# Nanobody design against an Erythranthe guttata ubiquitin-like domain-containing protein

The binder, a nanobody, covers a stretch of β-sheet and the neighbouring helix on a ubiquitin-like domain-containing protein from Erythranthe guttata. This surface mixes hydrophobic side chains with polar and charged ones.

Target sequence: MAAAGAQRVKEEKSEIIILNIQYNETGGQKYSFSTFTDVPLKEIFRKFCNNQDLIYGSIRFMIDGDRIRETQTPRDLKLEDGDLIDAFNDQIGGGCW

Starting nanobody: EVQLVESGGGLVQPGGSLRLSCAASGVTFSFNIMGWFRQAPGKGREFVATHLILIDGSRTNYADSVKGRFTISRDNAGNSVYLQMNSLRAEDTAVYYCLFLPDIIRTNEDRYGYWGQGTQVTVSS

In silico complex, binder last:
Amino acid sequence: MAAAGAQRVKEEKSEIIILNIQYNETGGQKYSFSTFTDVPLKEIFRKFCNNQDLIYGSIRFMIDGDRIRETQTPRDLKLEDGDLIDAFNDQIGGGCW
Amino acid sequence: EVQLVESGGGLVQPGGSLRLSCAASGVTFSFNIMGWFRQAPGKGREFVATHLILIDGSRTNYADSVKGRFTISRDNAGNSVYLQMNSLRAEDTAVYYCLFLPDIIRTNEDRYGYWGQGTQVTVSS
């Protein structure tokens, strides 16, 4: 089970991991995304928003109570496979559509 | 049912070139991570190259051992991935496997990723 699915791409510090986004508006349903540890998290955040028919700037993404900036990568935040990111509706949205 | 079909392997002399192809079927939209891994006899499967589709472009990654010699690319629909292998060496001899990993994980099968049956590349004098 773990051998092939957990076989990570090994190039220096790059690897593929699966991250979970938990959307509080749906009672905590989790949405799982694969990504590289050195790719900005905005890539999965935008995919999440598109998949849920949400406007990207309308959602705040948090880990351990801290807001994630869209240019940060999983490596910047020291995220590991299976880690959880919280998504909330942003009362003051990003303003652009 | 997701299926991956590799092609383009064969026997080639050192310094030669081959182009591998992998076509994904059974998917309804393009994504996301596709790549190539290889396995030489008696060794574990090792990373060769990946191609990641981004909203605003793409990202490629290569193993150090193939940088400058191999180039990964995708077709415009994103359902096929290619590996152009130049300046081949004896140590490139292996079965090459295509990987498809969905960006949105809905099933346990998605978590493992989808693998082809492999195509043999032999570099020999």

All structures and binding effects here are predicted, not measured. Residues are numbered sequentially along each chain, without an antibody scheme. Each round changes the working design, the best binder so far.

## Round 1

With L54→G and D103→V, the binder is predicted to bind far less avidly. Binder L54 rests against target E43, while D103 makes a salt bridge to target K47 and a backbone hydrogen bond to target S34. The variant cannot be placed reliably; lost packing and lost charge are both plausible causes.

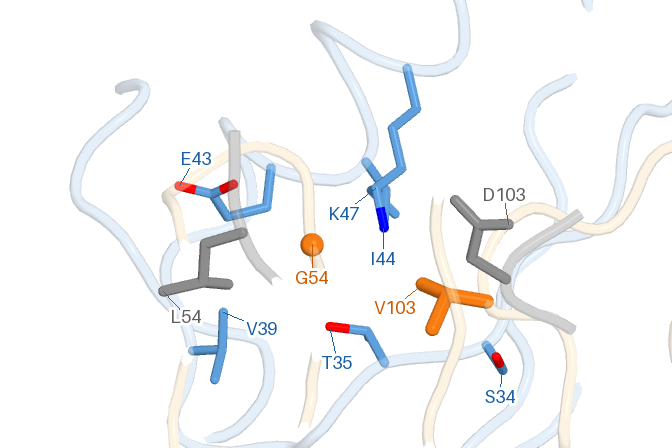
L54→G and D103→V overlaid on the earlier pose, with old side chains gray, new ones orange and target residues, including E43 and K47, blue. Each close-up shows one of several predicted models, with close polar atoms joined by dashes; the discussion ignores those that don't recur across predictions.

## Round 2

Predicted binding after N32→I, I104→P, I105→V and Y112→V is much weaker. Binder I104 touches target F33 and N51, and I105 pairs its backbone with target S32. No dependable pose emerges. Proline may distort this pairing segment, though its effect is not isolated.

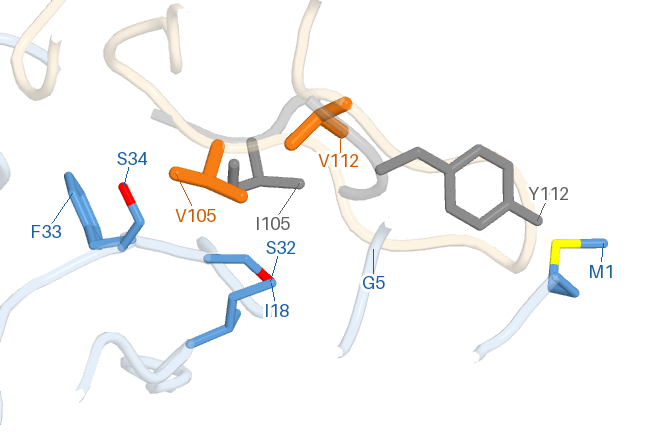
I105→V and Y112→V overlaid near target G5, I18, S32 and F33.

## Round 3

Computed binding strength for the N32→R, D103→V variant seems far lower than for the working design. Both original residues lie by target K47. The new pose is uncertain, but removing an acid and adding arginine beside a lysine could turn attraction into repulsion.

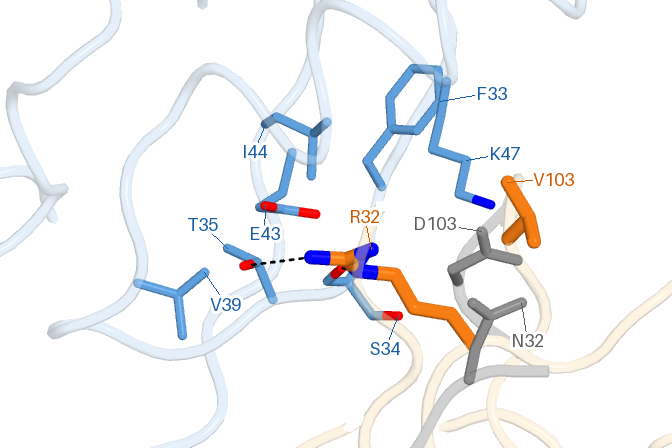
N32→R and D103→V near target S34, E43 and K47.

## Round 4

Status of I33→P: predicted affinity sharply diminished. Binder I33, in CDR1, lies against hydrophobic target I16 and F36. The variant has no convincing placement; proline probably sacrifices that packing or strains the local backbone.

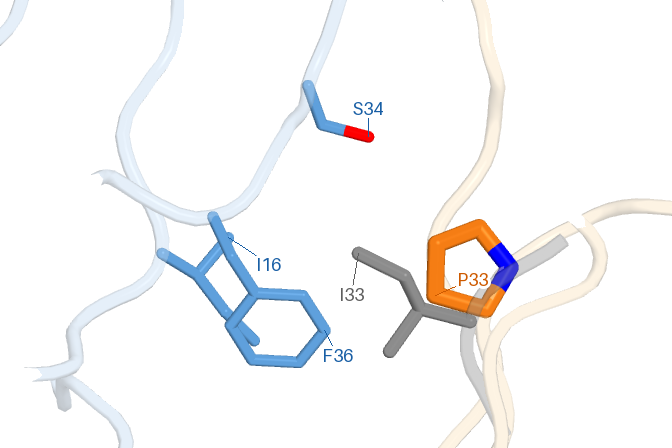
I33→P overlaid near target I16, S34 and F36.

## Round 5

With I53→L, L54→F, R59→I and I105→L, the binder is expected to bind less avidly. Isoleucine cannot reproduce the salt bridge from binder R59 to target D38. The variant's geometry is unresolved, however, and the three reshaped hydrophobic side chains may also matter.

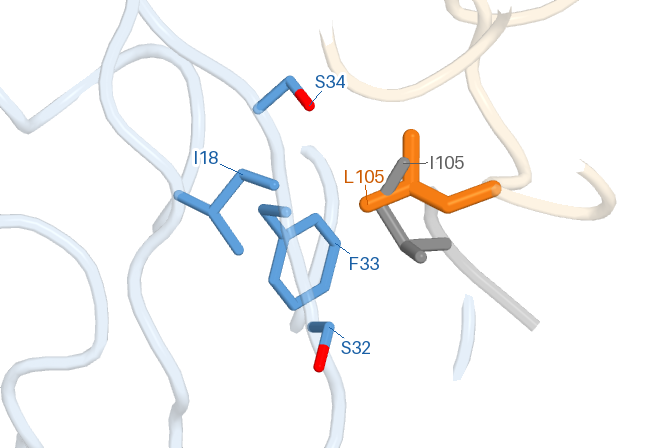
I105→L near target I18, S32 and F33.

## Round 6

Modelled binding after R106→Y is much weaker. Binder R106 only grazes target N51, and the variant has no trustworthy pose, so the contacts do not explain the loss.

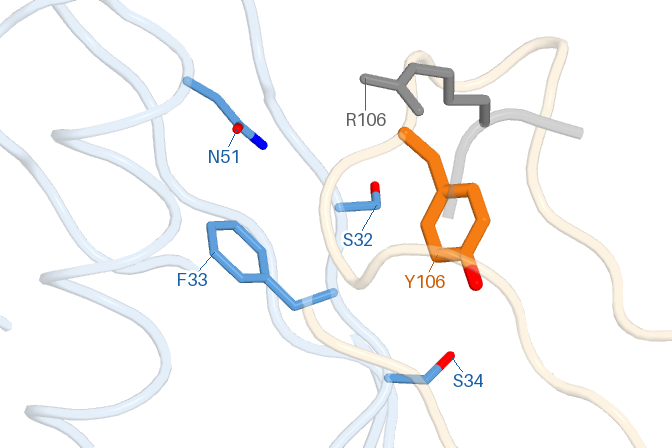
R106→Y near target F33 and N51.

## Round 7

Predicted binding strength for the N32→E, R111→G variant is far below the working design's. Binder N32 brushes target K47, and R111 leans on target I18. The new contacts are unknown, but glycine removes the arginine's packing surface and may loosen CDR3.

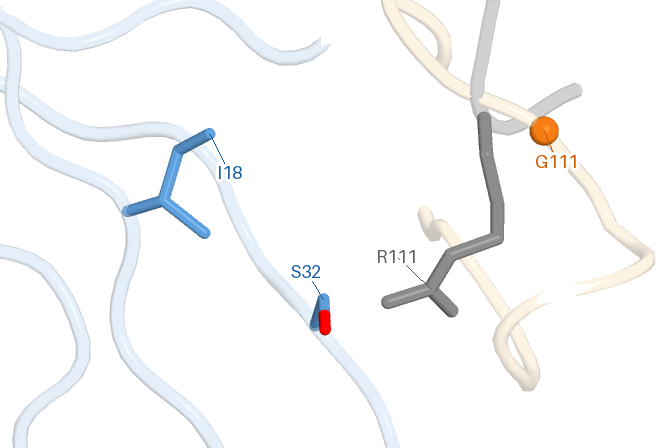
R111→G near target I18 and S32.

## Round 8

Status of I105→V with Y112→F: predicted affinity improved, and both changes carry forward. Binder V105 keeps the backbone bond to target S32 and the packing against target S32 and F33, and adds target I18. Binder residue 112 leaves target G5, and I104 leaves target N51.

Valine's β-branched shape suits strand pairing, although either change could supply the gain. Its presence in round 2 suggests that the accompanying changes caused that loss.

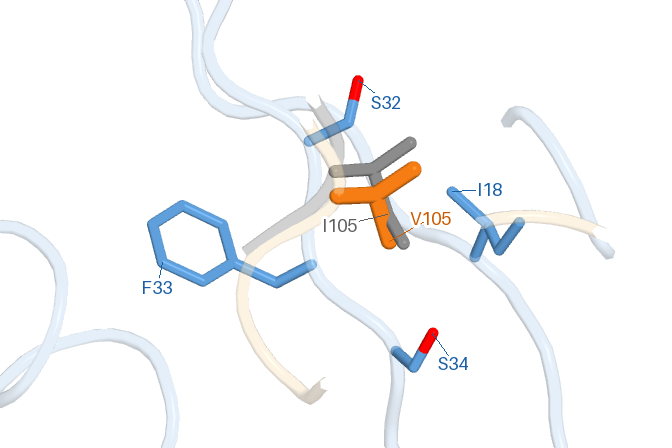
I105→V beside target I18, S32, F33 and S34.

## Round 9

With L99→M, L101→R, P102→D and R106→L, the binder is predicted to bind far less avidly. Binder L101 contacts target I16 and S34, and P102 makes a backbone hydrogen bond to the latter. No clear pose remains; two new charges may be hard to accommodate here.

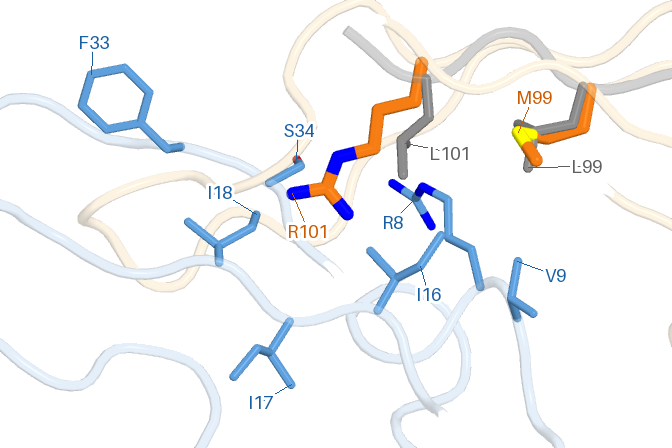
L99→M and L101→R overlaid near target I16, I18 and S34.

## Round 10

Computed binding after L101→T and D103→R is much weaker. The variant's placement is unreliable. Threonine offers less hydrophobic surface to target I16, and arginine would put a like charge by target K47, so either could contribute.

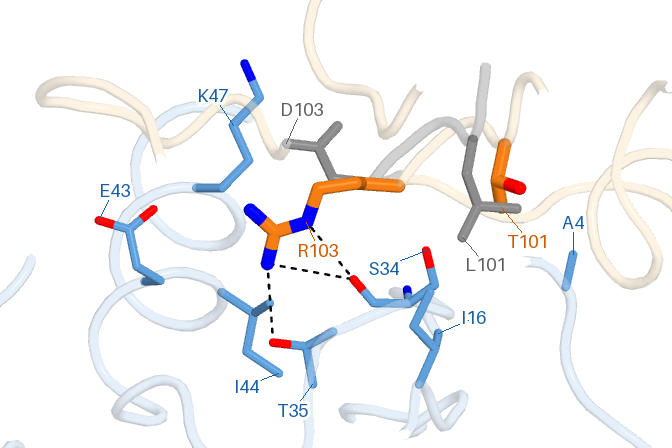
L101→T and D103→R near target I16, S34 and K47.

## Round 11

Modelled binding strength for the R111→D variant seems far lower than for the working design. Arginine's long chain lies against target I18, whereas aspartate is short and oppositely charged. Without a settled pose, length and charge remain competing explanations, both consistent with round 7.

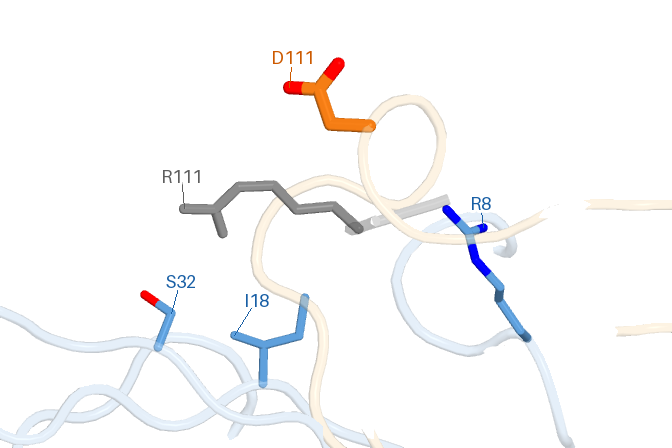
R111→D overlaid near target R8, I18 and S32.

## Round 12

Status of T50→A: predicted affinity improved, and the change is kept. Alanine, like threonine at this CDR2 position, touches target F36, but the binder shifts. Binder I33 gains target T35, framework F37 gains target I16, and I53 forms a backbone hydrogen bond with target K47, while V105 leaves target F33. The smaller, nonpolar side chain plausibly lets the binder seat better around the aromatic ring.

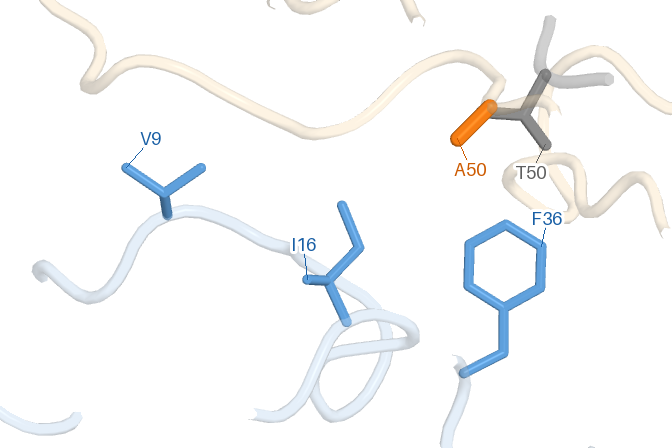
T50→A near target V9, I16 and F36.

## Round 13

With F31→Y and L99→N, the binder is expected to bind far less avidly. Binder Y31 gains contact with target K47, while position 99 loses its faint touch on target I16. The pose moves, and target K47 loses both its hydrogen bond with binder I53 and its packing with binder I55. These losses may outweigh the new contact.

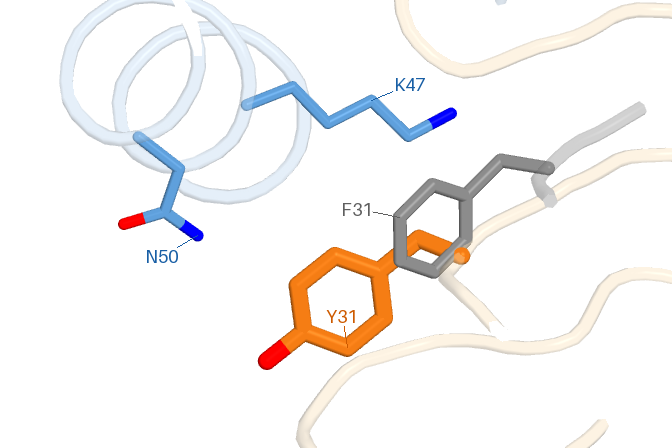
F31→Y near target K47 and N50.

## Round 14

Predicted binding after F31→I, A50→T, I55→L and R111→D is much weaker. In the working design, binder I55 lies against target R46 and K47, and R111 now forms a salt bridge with target D81. The variant cannot be positioned with confidence, but reversing that charge and undoing round 12 are both likely costs.

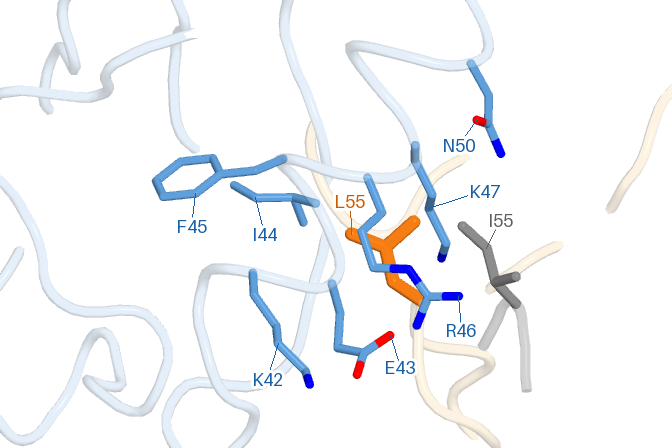
I55→L overlaid near target E43, R46 and K47.

## Round 15

Computed binding strength for the L101→Y, D103→L variant is far below the working design's. Binder L101 touches target S34, and D103 pairs with target K47. The new arrangement is undetermined; tyrosine may crowd the strand, and leucine cannot form the salt bridge.

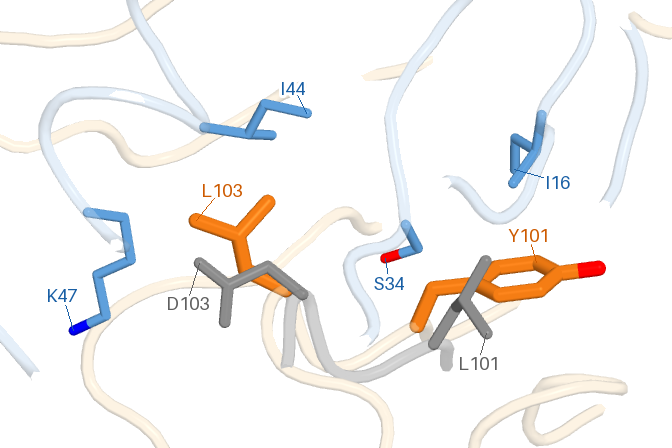
L101→Y and D103→L near target I16, S34 and K47.

## Round 16

Status of I55→L: predicted affinity greatly diminished. Leucine still contacts target R46 and K47 and adds a backbone hydrogen bond to target E43. The binder shifts, bringing its L99 and F112 against target A4 and M1, but its D56 loses the salt bridge to target R46. Moving one methyl branch apparently costs a charge pair that the new contacts do not repay.

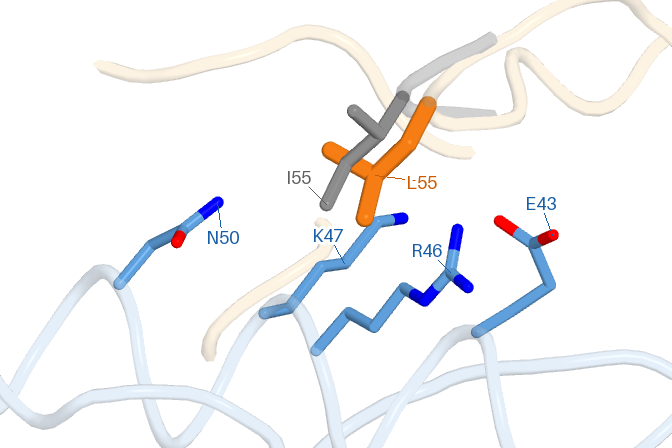
I55→L beside target E43, R46, K47 and N50.

## Round 17

With I33→P, I55→A, L101→T and D103→N, the binder is predicted to bind far less avidly. Binder I33 now touches target I16, S34, T35 and F36. No credible pose results. Proline alone was damaging in round 4, and trimming two hydrophobic residues while neutralising the acid by target K47 may add to the harm.

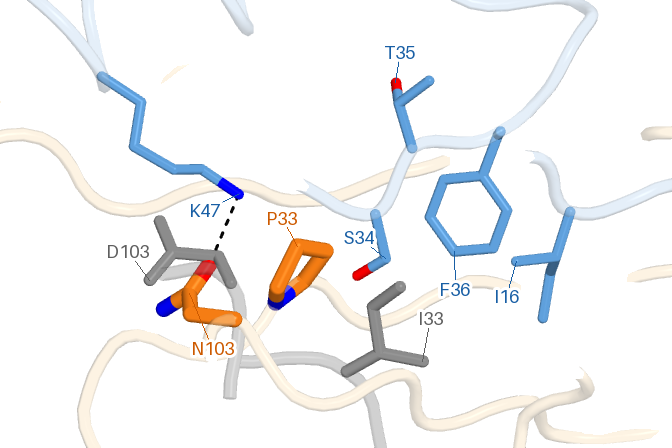
I33→P and D103→N near target I16, F36 and K47.

## Round 18

Modelled binding after N32→T, I53→E, T107→A and G113→K is stronger, and all four changes are kept. Three binder positions without steady partners acquire them: T32 hydrogen-bonds to target K47, A107 packs against target K30 and pairs backbones with it, and K113 reaches target I18. Binder E53 retains the backbone bond to target K47. Longer pairing along the target strand is a plausible benefit, but no single change can be credited.

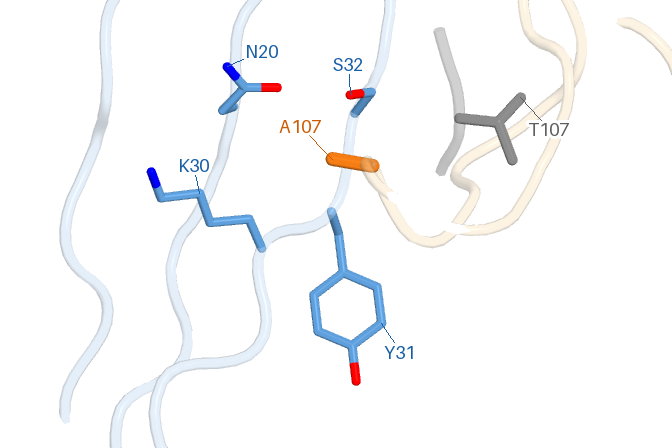
T107→A near target K30, Y31 and S32, with the old binder overlaid on the new pose.

## The resulting design

The best design comes from round 18 and is predicted to bind far better than the start. It carries N32→T, T50→A, I53→E, I105→V, T107→A, Y112→F and G113→K.

Final sequence: EVQLVESGGGLVQPGGSLRLSCAASGVTFSFTIMGWFRQAPGKGREFVAAHLELIDGSRTNYADSVKGRFTISRDNAGNSVYLQMNSLRAEDTAVYYCLFLPDIVRANEDRFKYWGQGTQVTVSS

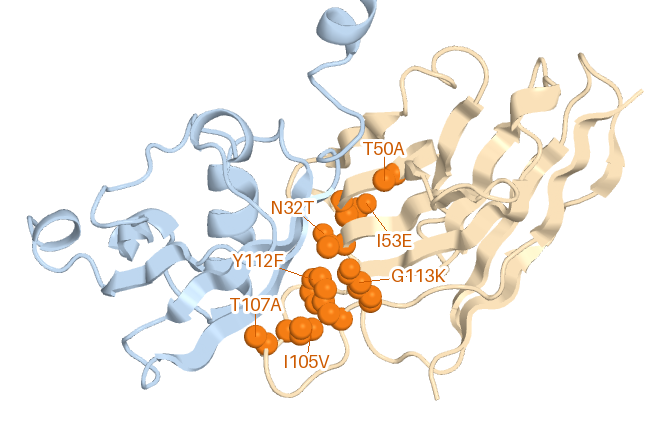
The final complex, with the target pale blue, the binder pale orange and side chains that differ from the start as orange spheres.

## What this target wants

Around target I16, F36 and V39, the predictions favor a hydrophobic cover built from binder I33, F37, F47 and L52, with a small alanine at position 50.

Along the sheet, they favor backbone pairing from compact binder V105 and A107 to target S32 and K30. Larger side chains pack alongside: binder I104 and R106 against target Y31, and binder F112 and K113 against target I18.

At the helix, they favor isoleucine at binder 55, an acid at binder 56 facing target R46, and hydrogen-bond partners for target K47. Every variant replacing binder D103 fares worse, although it is never changed alone and its salt bridge is not among the final contacts.

The clearest changes to avoid are I33→P, I55→L, R106→Y and R111→D, each sufficient by itself for a large predicted loss of binding.